Researcher: The target is a thioesterase domain-containing protein from Hypocreales.

Target sequence: MSSETPSTRIQTPDVTTSEPERTAHVQSLMDRLLEKSPIYNFIMSPIKLISATQGTVTTQLTLNSNHVNSRGGLHGAVSATIIDFVTGLAIASWDLRETTGASVDMHISYLSTAKVGDTVEIVSTADKVGGSMAFSTIRISKVGVDGSLTPVTVGQHTKYVRQSTAKTDKP

Starting minibinder: SIEELFREIARALLELLERYAKEGMSNKQLEIFALRFFKVKARKYIKDEEEKKELKKRVKEFLKRFIERRQ

Predicted structure:
């Protein structure tokens, strides 16, 4: 009769996974991505995870010479790599999947720049995680000495994903 | 209580600061990380501005002692 009657696909909070557990999951995935991909390792290896909540990750990256273009500012290709990497972590933070999916499209707005030695905070939210597609936003901000934030880049990223079997739903 | 929350955050932060210092992060980088770590972790639990100021003060004192012990 109705194999095509998907019930309500509701994005509901996972109240069973603590923030430390979710952060540990995202840390493990991040470490694996860095180990498996030379490009991620080259660009993202200085990244530090601050926190992962359901669908949102907060990280920091202190820029080195590998992150800047010939004018000394944050390279646009590096910005795209940051977006690809961190939005994948945000998707994984939603349902604790073991993979980050494949990029479909990105929209990037370059608002200002950052230089070698600057620390940027990178925050991504998986705004919707569907059965096959995930939609994320991301913000990259320069962190001042007093912890103030100055916008550097904002973006949107659409990824093709498969539902993970690694969801942690422990009693 | 603010005291219990600070202790929980400080415990987690200490472990990360020790690791990242060994990995070569400078005192400036560690300070920036710690201040943002505190802001992010406390955001969910603290909404009162006076409580935020008190915790920030305690984090700065904690960082000062951590940095001094690394001399």
């Amino acid at each position: 009769m109705s194999s095509e009657t998907p019930s309500t696909r509701i994005q509901t909070p996972d109240v069973t996974t603590s923030e430390p557990e979710r952060t540990a999951h995202v840390q493990s995935l991040m470490d694996r991505l860095l180990e498996k991909s030379p490009i991620y390792n080259f660009i993202m290896s200085p990244i530090k995870l601050i926190s992962a909540t359901q669908g949102t990750v907060t990280t920091q990256l202190t820029l080195n010479s590998n992150h800047v273009n010939s004018r000394g500012g944050l390279h646009g290709a590096v910005s795209a790599t940051i977006i690809d990497f961190v939005t994948g972590l945000a998707i994984a933070s939603w349902d604790l999947r073991e993979t980050t999916g494949a990029s479909v499209d990105m929209h990037i707005s370059y608002l200002s720049t950052a230089k070698v030695g600057d620390t940027v905070e990178i925050v991504s939210t998986a705004d919707k995680v569907g059965g096959s597609m995930a939609f994320s936003t991301i913000r990259i901000s320069k962190v001042g000495v007093d912890g103030s934030l100055t916008p550097v880049t904002v973006g949107q990223h659409t990824k093709y994903v498969r539902q993970s079997t690694a969801k942690t739903d422990k009693p | 209580s603010i005291e219990e929350l600070f202790r929980e955050i400080a415990r987690a932060l200490l472990e990360l600061l020790e690791r990242y210092a060994k990995e070569g992060m400078s005192n400036k980088q560690l300070e920036i990380f710690a201040l943002r770590f505190f802001k992010v972790k406390a955001r969910k639990y603290i909404k009162d501005e006076e409580e935020k100021k008190e915790l920030k003060k305690r984090v700065k004192e904690f960082l000062k002692r951590f940095i001094e012990r690394r001399q």

All structures and binding effects here are predictions from models, not measurements.

The first variant makes R19K and F33H in the binder. R19 grazes target Q27, and F33 rests on target K48 and I50. What happens?

Modeller: Computed binding goes down, with no reliable pose. Histidine may be too polar for that patch, though R19K could contribute. The starting design remains the incumbent.

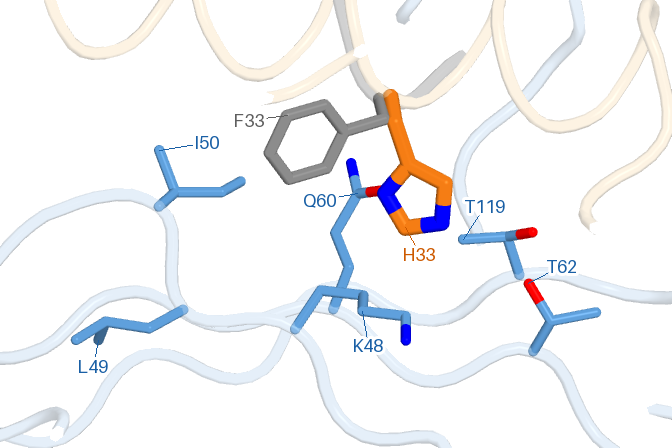
F33H overlaid on the earlier pose near target K48 and I50, with old side chains gray, new ones orange and target residues blue. Dashes in these pictures mark polar contacts in a single prediction; the text follows the consensus of the predictions, so the two can differ.

Researcher: What about A12E, K28Q and K44R? Of these, only K28 meets the target, brushing V145.

Modeller: The modelled interface improves greatly, and this becomes the incumbent. Q28 settles against V145, while R44 skims target E19 and T53. Binder F33 also reaches target Q60, and binder K41 hydrogen-bonds to the backbone of target I50. Neutral glutamine may suit the nonpolar valine better than lysine, but the credit cannot be divided.

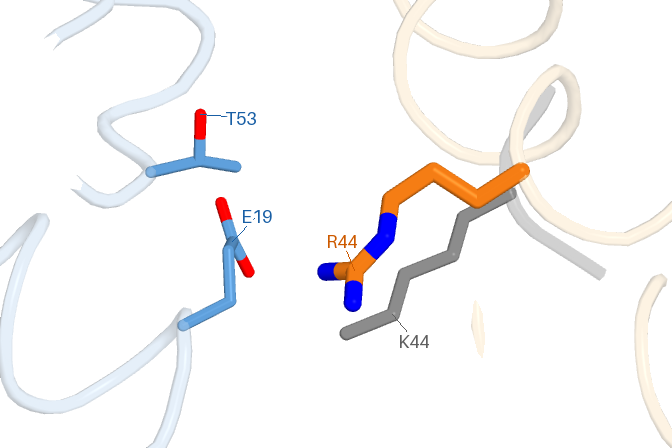
K44R with target E19 and T53.

Researcher: And Q28M with R44K, changing those contacts with target V145, E19 and T53?

Modeller: Computed binding drops sharply, and no convincing pose emerges. Methionine should suit a valine, and lysine keeps the charge, so simple chemistry offers little explanation.

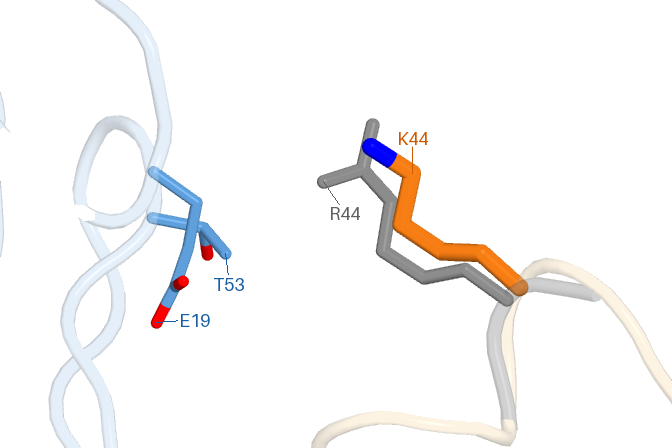
R44K overlaid on the earlier pose near target E19 and T53.

Researcher: Next are E31T and F33Y in helix 2. E31 has no lasting contact, while F33 lies against target K48, I50 and Q60.

Modeller: Computed binding goes up, and both carry forward. Y33 stays on K48 and I50 and hydrogen-bonds to the backbone of target L49, while T31 brushes target V145. Binder Q29 gains a hydrogen bond to target T62, although binder V40 leaves target T58 and K41 loses its backbone bond. Tyrosine plausibly helps by adding a hydroxyl while keeping the ring, but it is not tested alone.

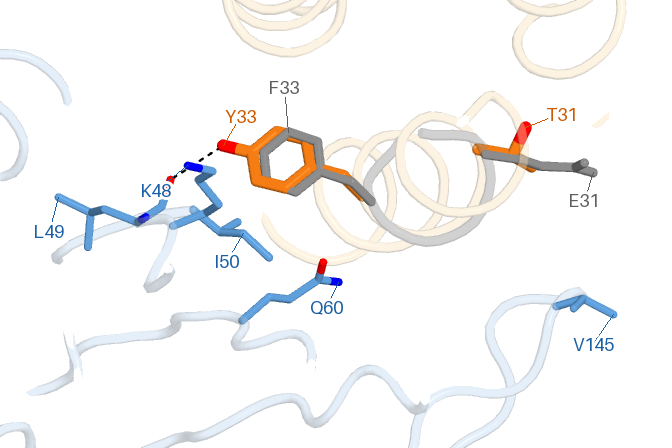
F33Y and E31T with target K48, L49, I50 and V145.

Researcher: How about E23D and Y33L? E23, in helix 1, forms a salt bridge with target K48, and Y33 has the contacts you just described.

Modeller: The modelled interface deteriorates badly, leaving no dependable pose. Aspartate may be too short for the bridge, and leucine lacks both ring and hydroxyl. Either could be responsible.

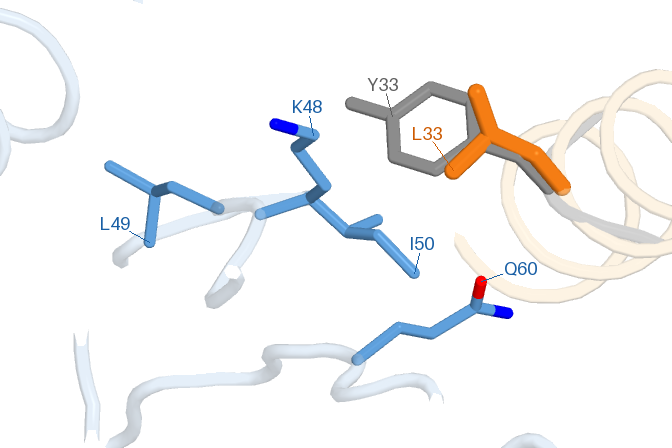
Y33L overlaid on the earlier pose near target K48, L49 and I50.

Researcher: R11E reverses a charge in helix 1, where the arginine has no steady partner on the target. Does it matter?

Modeller: Computed binding is essentially unchanged, so the incumbent stays. E11 finds no partner either, which probably explains the indifference.

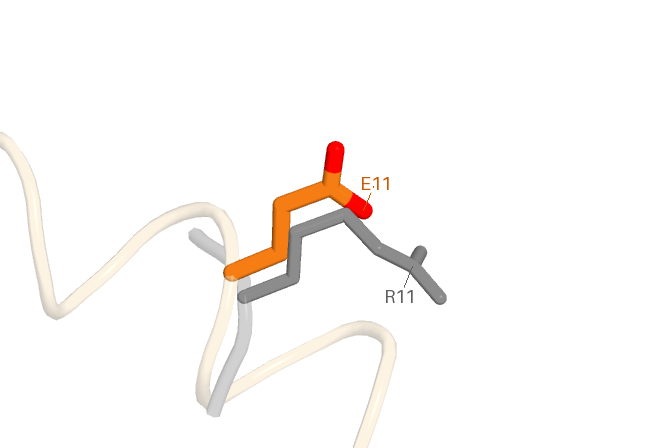
R11E, with no target residue near enough to draw.

Researcher: Take Y20W, M25R and R36Q. Y20 and loop residue M25 lean on target K48. R36 pairs with target E121 and lies along V143, G147 and L149.

Modeller: There is a large fall in computed binding, and the pose becomes uncertain. Glutamine cannot form the salt bridge, arginine may repel K48, and tryptophan may crowd it. Their effects cannot be separated.

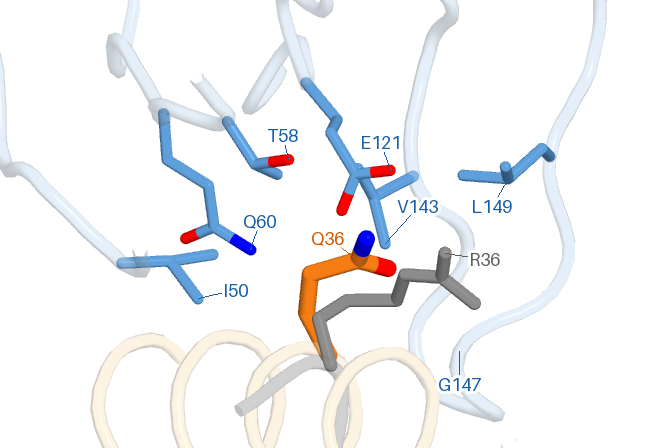
R36Q overlaid on the earlier pose near target E121, V143 and L149.

Researcher: What of Q28E, I32T and L35F? Q28 touches target V145, I32 covers T119, V143 and V145, and L35 sits against D146.

Modeller: Computed binding goes far down, without a trustworthy pose. Threonine offers the valines less nonpolar surface, glutamate brings charge beside them, and phenylalanine may be too bulky. Any of these might contribute.

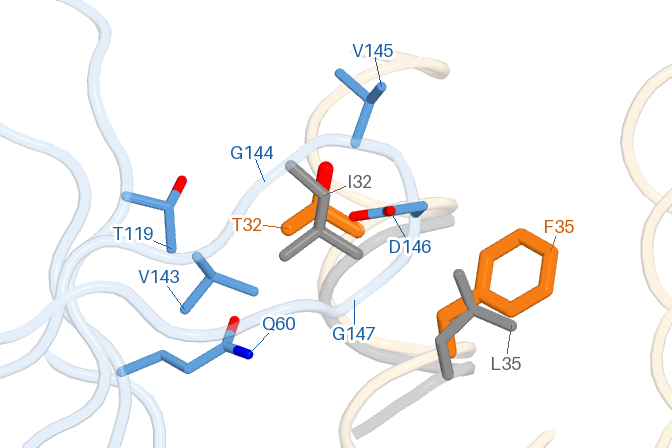
I32T and L35F overlaid on the earlier pose near target V143, V145 and D146.

Researcher: And Q28W alone, replacing the glutamine against target V145?

Modeller: The modelled interface deteriorates severely, and the binder has no clear placement. The large ring may fit poorly beside this target loop. Evidently a hydrophobic neighbor does not guarantee that a greasier side chain helps.

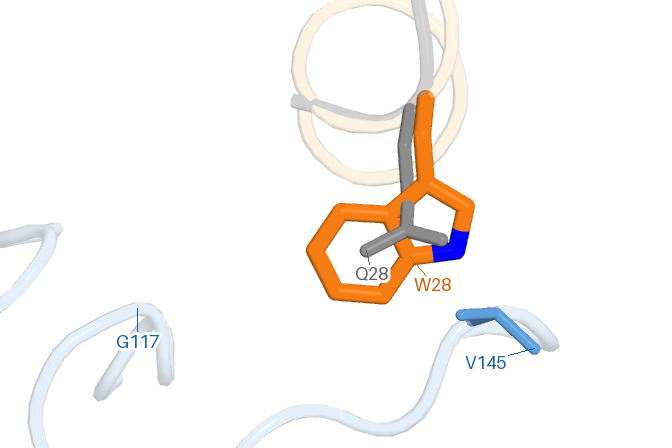
Q28W overlaid on the earlier pose near target G117 and V145.

Researcher: Consider Q28K, I32P and Y33F. Q28 and I32 share target V145, I32 also meets T119 and V143, and Y33 holds K48, I50 and the L49 backbone.

Modeller: Computed binding plunges, and no pose is credible. Proline is a natural suspect because it disrupts helices, and phenylalanine gives up the hydrogen bond. Lysine could matter too.

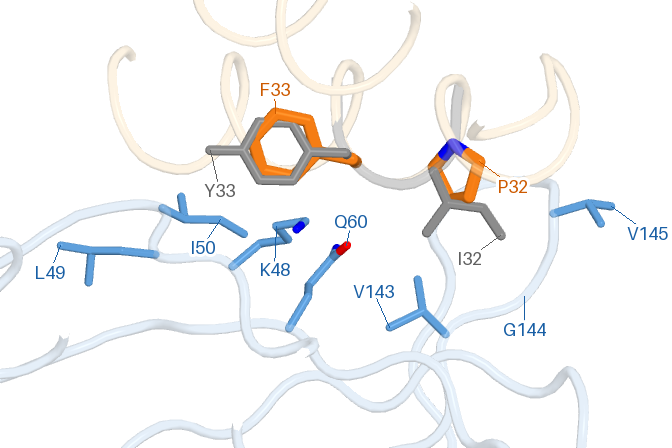
Y33F and I32P overlaid on the earlier pose near target K48, I50, V143 and V145.

Researcher: What does Q28K do by itself at that V145 contact?

Modeller: It too sends computed binding steeply down, with no settled pose, so proline is not needed to explain the previous loss. The starting design docks with lysine here, so the size of the penalty seems to depend on the other substitutions now present.

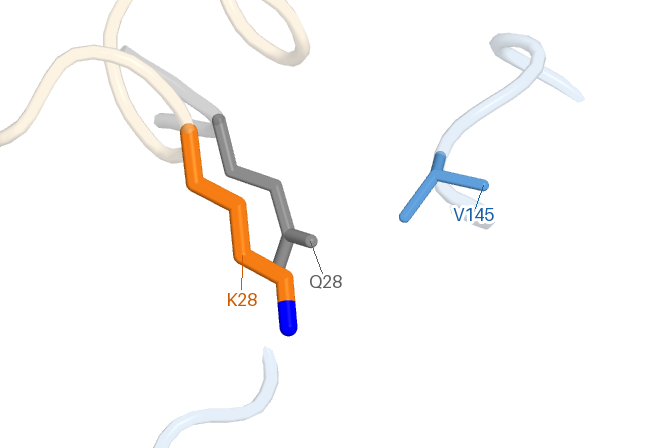
Q28K overlaid on the earlier pose near target V145.

Researcher: Now L35I, where the leucine rests against target D146.

Modeller: The modelled interface improves, giving a new incumbent. I35 keeps the D146 contact, binder V40 regains target T58, and binder K41 reaches target S51. The gains lie farther along helix 2, suggesting that the different branching subtly reseats it.

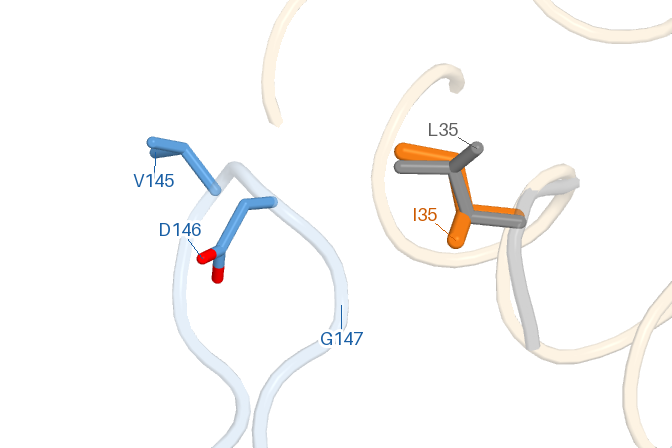
L35I with target V145, D146 and G147.

Researcher: How do E23Q and Y33L fare? E23 bridges to target K48, and Y33 engages K48, I50 and the L49 backbone.

Modeller: Computed binding goes down heavily, with no reliable docking. Glutamine keeps the length but removes the charge. Both Y33L variants also alter E23, so neither position can be blamed alone.

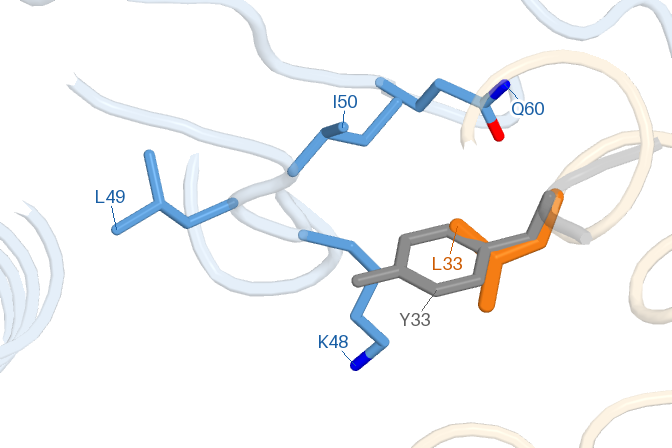
Y33L overlaid on the earlier pose near target K48, I50 and Q60.

Researcher: Then M25I, Y33R and R36E? M25 and Y33 both touch target K48. R36 bridges to target E121, lies on V143 and L149, and hydrogen-bonds to the G147 backbone.

Modeller: The modelled interface deteriorates drastically, and no firm pose remains. Repulsion is a likely cause, since R33 would face a lysine and E36 a glutamate. The part played by M25I is unknown.

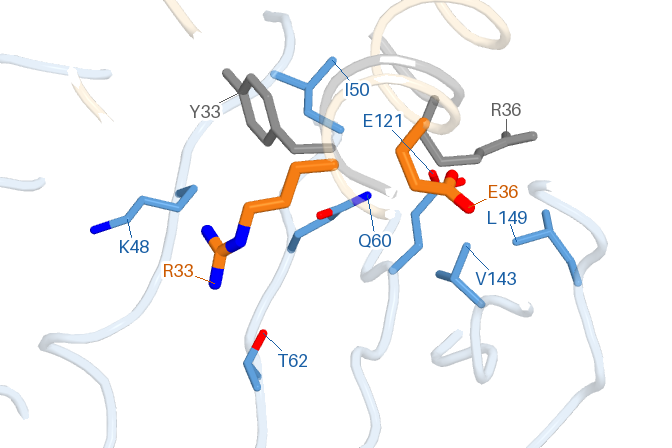
R36E and Y33R overlaid on the earlier pose near target K48 and E121.

Researcher: What about Y20S and K39H? Y20 leans on target K48, while K39 just grazes D146 and G147.

Modeller: Computed binding falls a long way. S20 hardly reaches K48, and H39 has no stable contact. Binder K41 recovers its bond to the target I50 backbone, but Y33 loses I50 and its L49 bond, and Q29 loses its T62 bond. The Y20 ring may brace this whole region, though K39H clouds that inference.

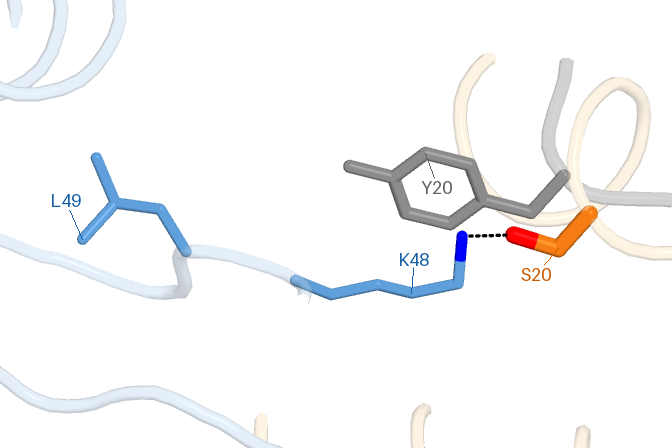
Y20S with target K48 and L49.

Researcher: And Q29E? The glutamine touches target T62 and hydrogen-bonds to it.

Modeller: Computed binding goes down. E29 preserves both interactions, yet binder E23 loses its salt bridge to target K48. The added negative charge may disturb that pairing indirectly.

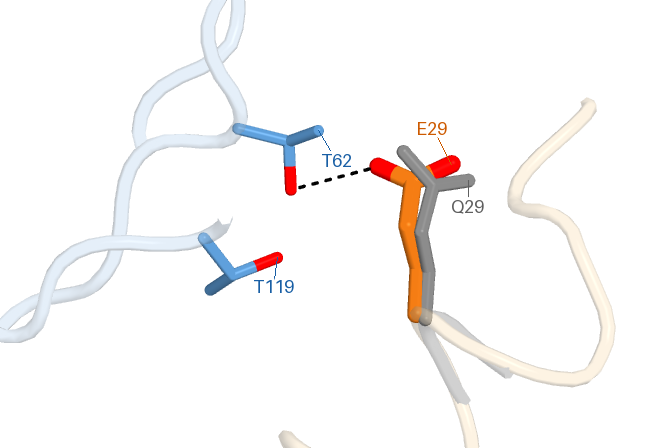
Q29E with target T62 and T119.

Researcher: Suppose we make F38G and R43N in helix 2, with E51D in helix 3. None of the old residues has a persistent target contact.

Modeller: Computed binding stays about level, and the incumbent is kept. G38 contacts nothing on the target, N43 makes a backbone hydrogen bond to target Q11, and D51 pairs with target R9. Binder I2 and L5 meet target I10, and binder K39 bonds to the target D146 backbone. Meanwhile, binder I32, V40 and K41 lose packing on V145, T58 and E19, respectively. Gains and losses appear to cancel.

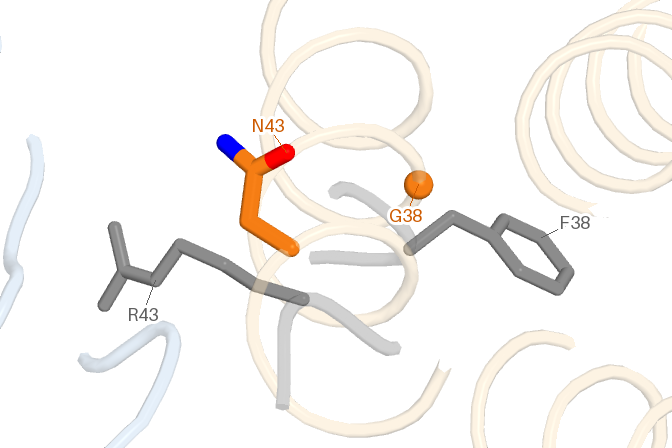
R43N and F38G, with the old binder overlaid on the new pose and no target residue near enough to draw.

Researcher: What if Q29E comes with Q71R? Q29 bonds to target T62, and Q71, at the binder's tail, has no regular contact.

Modeller: The modelled interface deteriorates. E29 keeps T62 and R71 finds no partner, while the bridge from binder E23 to target K48 disappears and binder K41 stops packing on target E19. This resembles Q29E alone, pointing to that substitution.

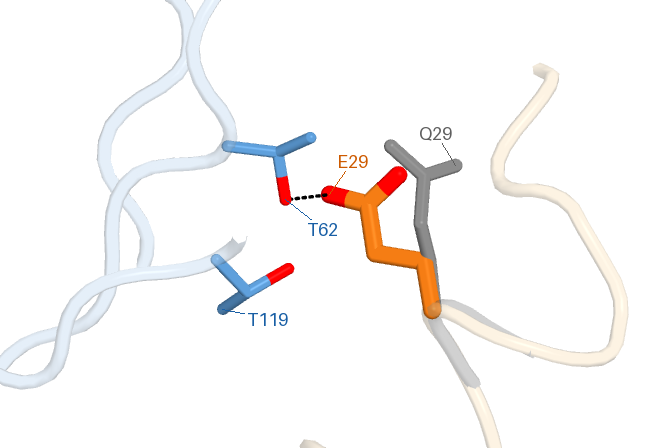
Q29E with target T62 and T119.

Researcher: Which design is best overall?

Modeller: The incumbent carrying A12E, K28Q, E31T, F33Y, L35I and K44R. Its computed binding is far above that of the start, and its interface is predicted with confidence.

Final sequence: SIEELFREIARELLELLERYAKEGMSNQQLTIYAIRFFKVKARRYIKDEEEKKELKKRVKEFLKRFIERRQ

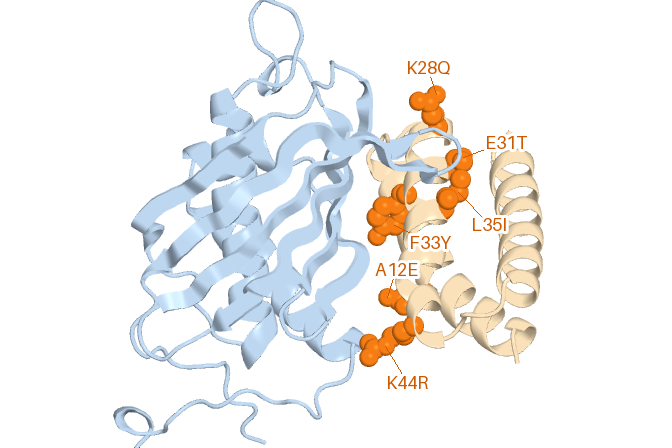
The final complex, with the target pale blue, the binder pale orange and side chains that differ from the start as orange spheres.

Researcher: What does this target want from a binder?

Modeller: The predictions favor surrounding target K48 with binder Y20, M25, an acidic E23 and Y33, whose hydroxyl can reach the target backbone. They favor nonpolar side chains on the hydrophobic patches: binder F37 and V40 on target I50, and I32 on target V143 and V145. Binder I35 is preferred over leucine beside target D146. Neutral glutamines suit positions 28 and 29, facing target V145 and T62, while positive R36 and K41 complement target E121 and E19.

The clearest things to avoid are tryptophan or lysine at 28 and glutamate at 29. Evidence from combined substitutions also argues against losing the rings at 20 and 33, putting proline in helix 2, or placing like charges opposite target K48 and E121.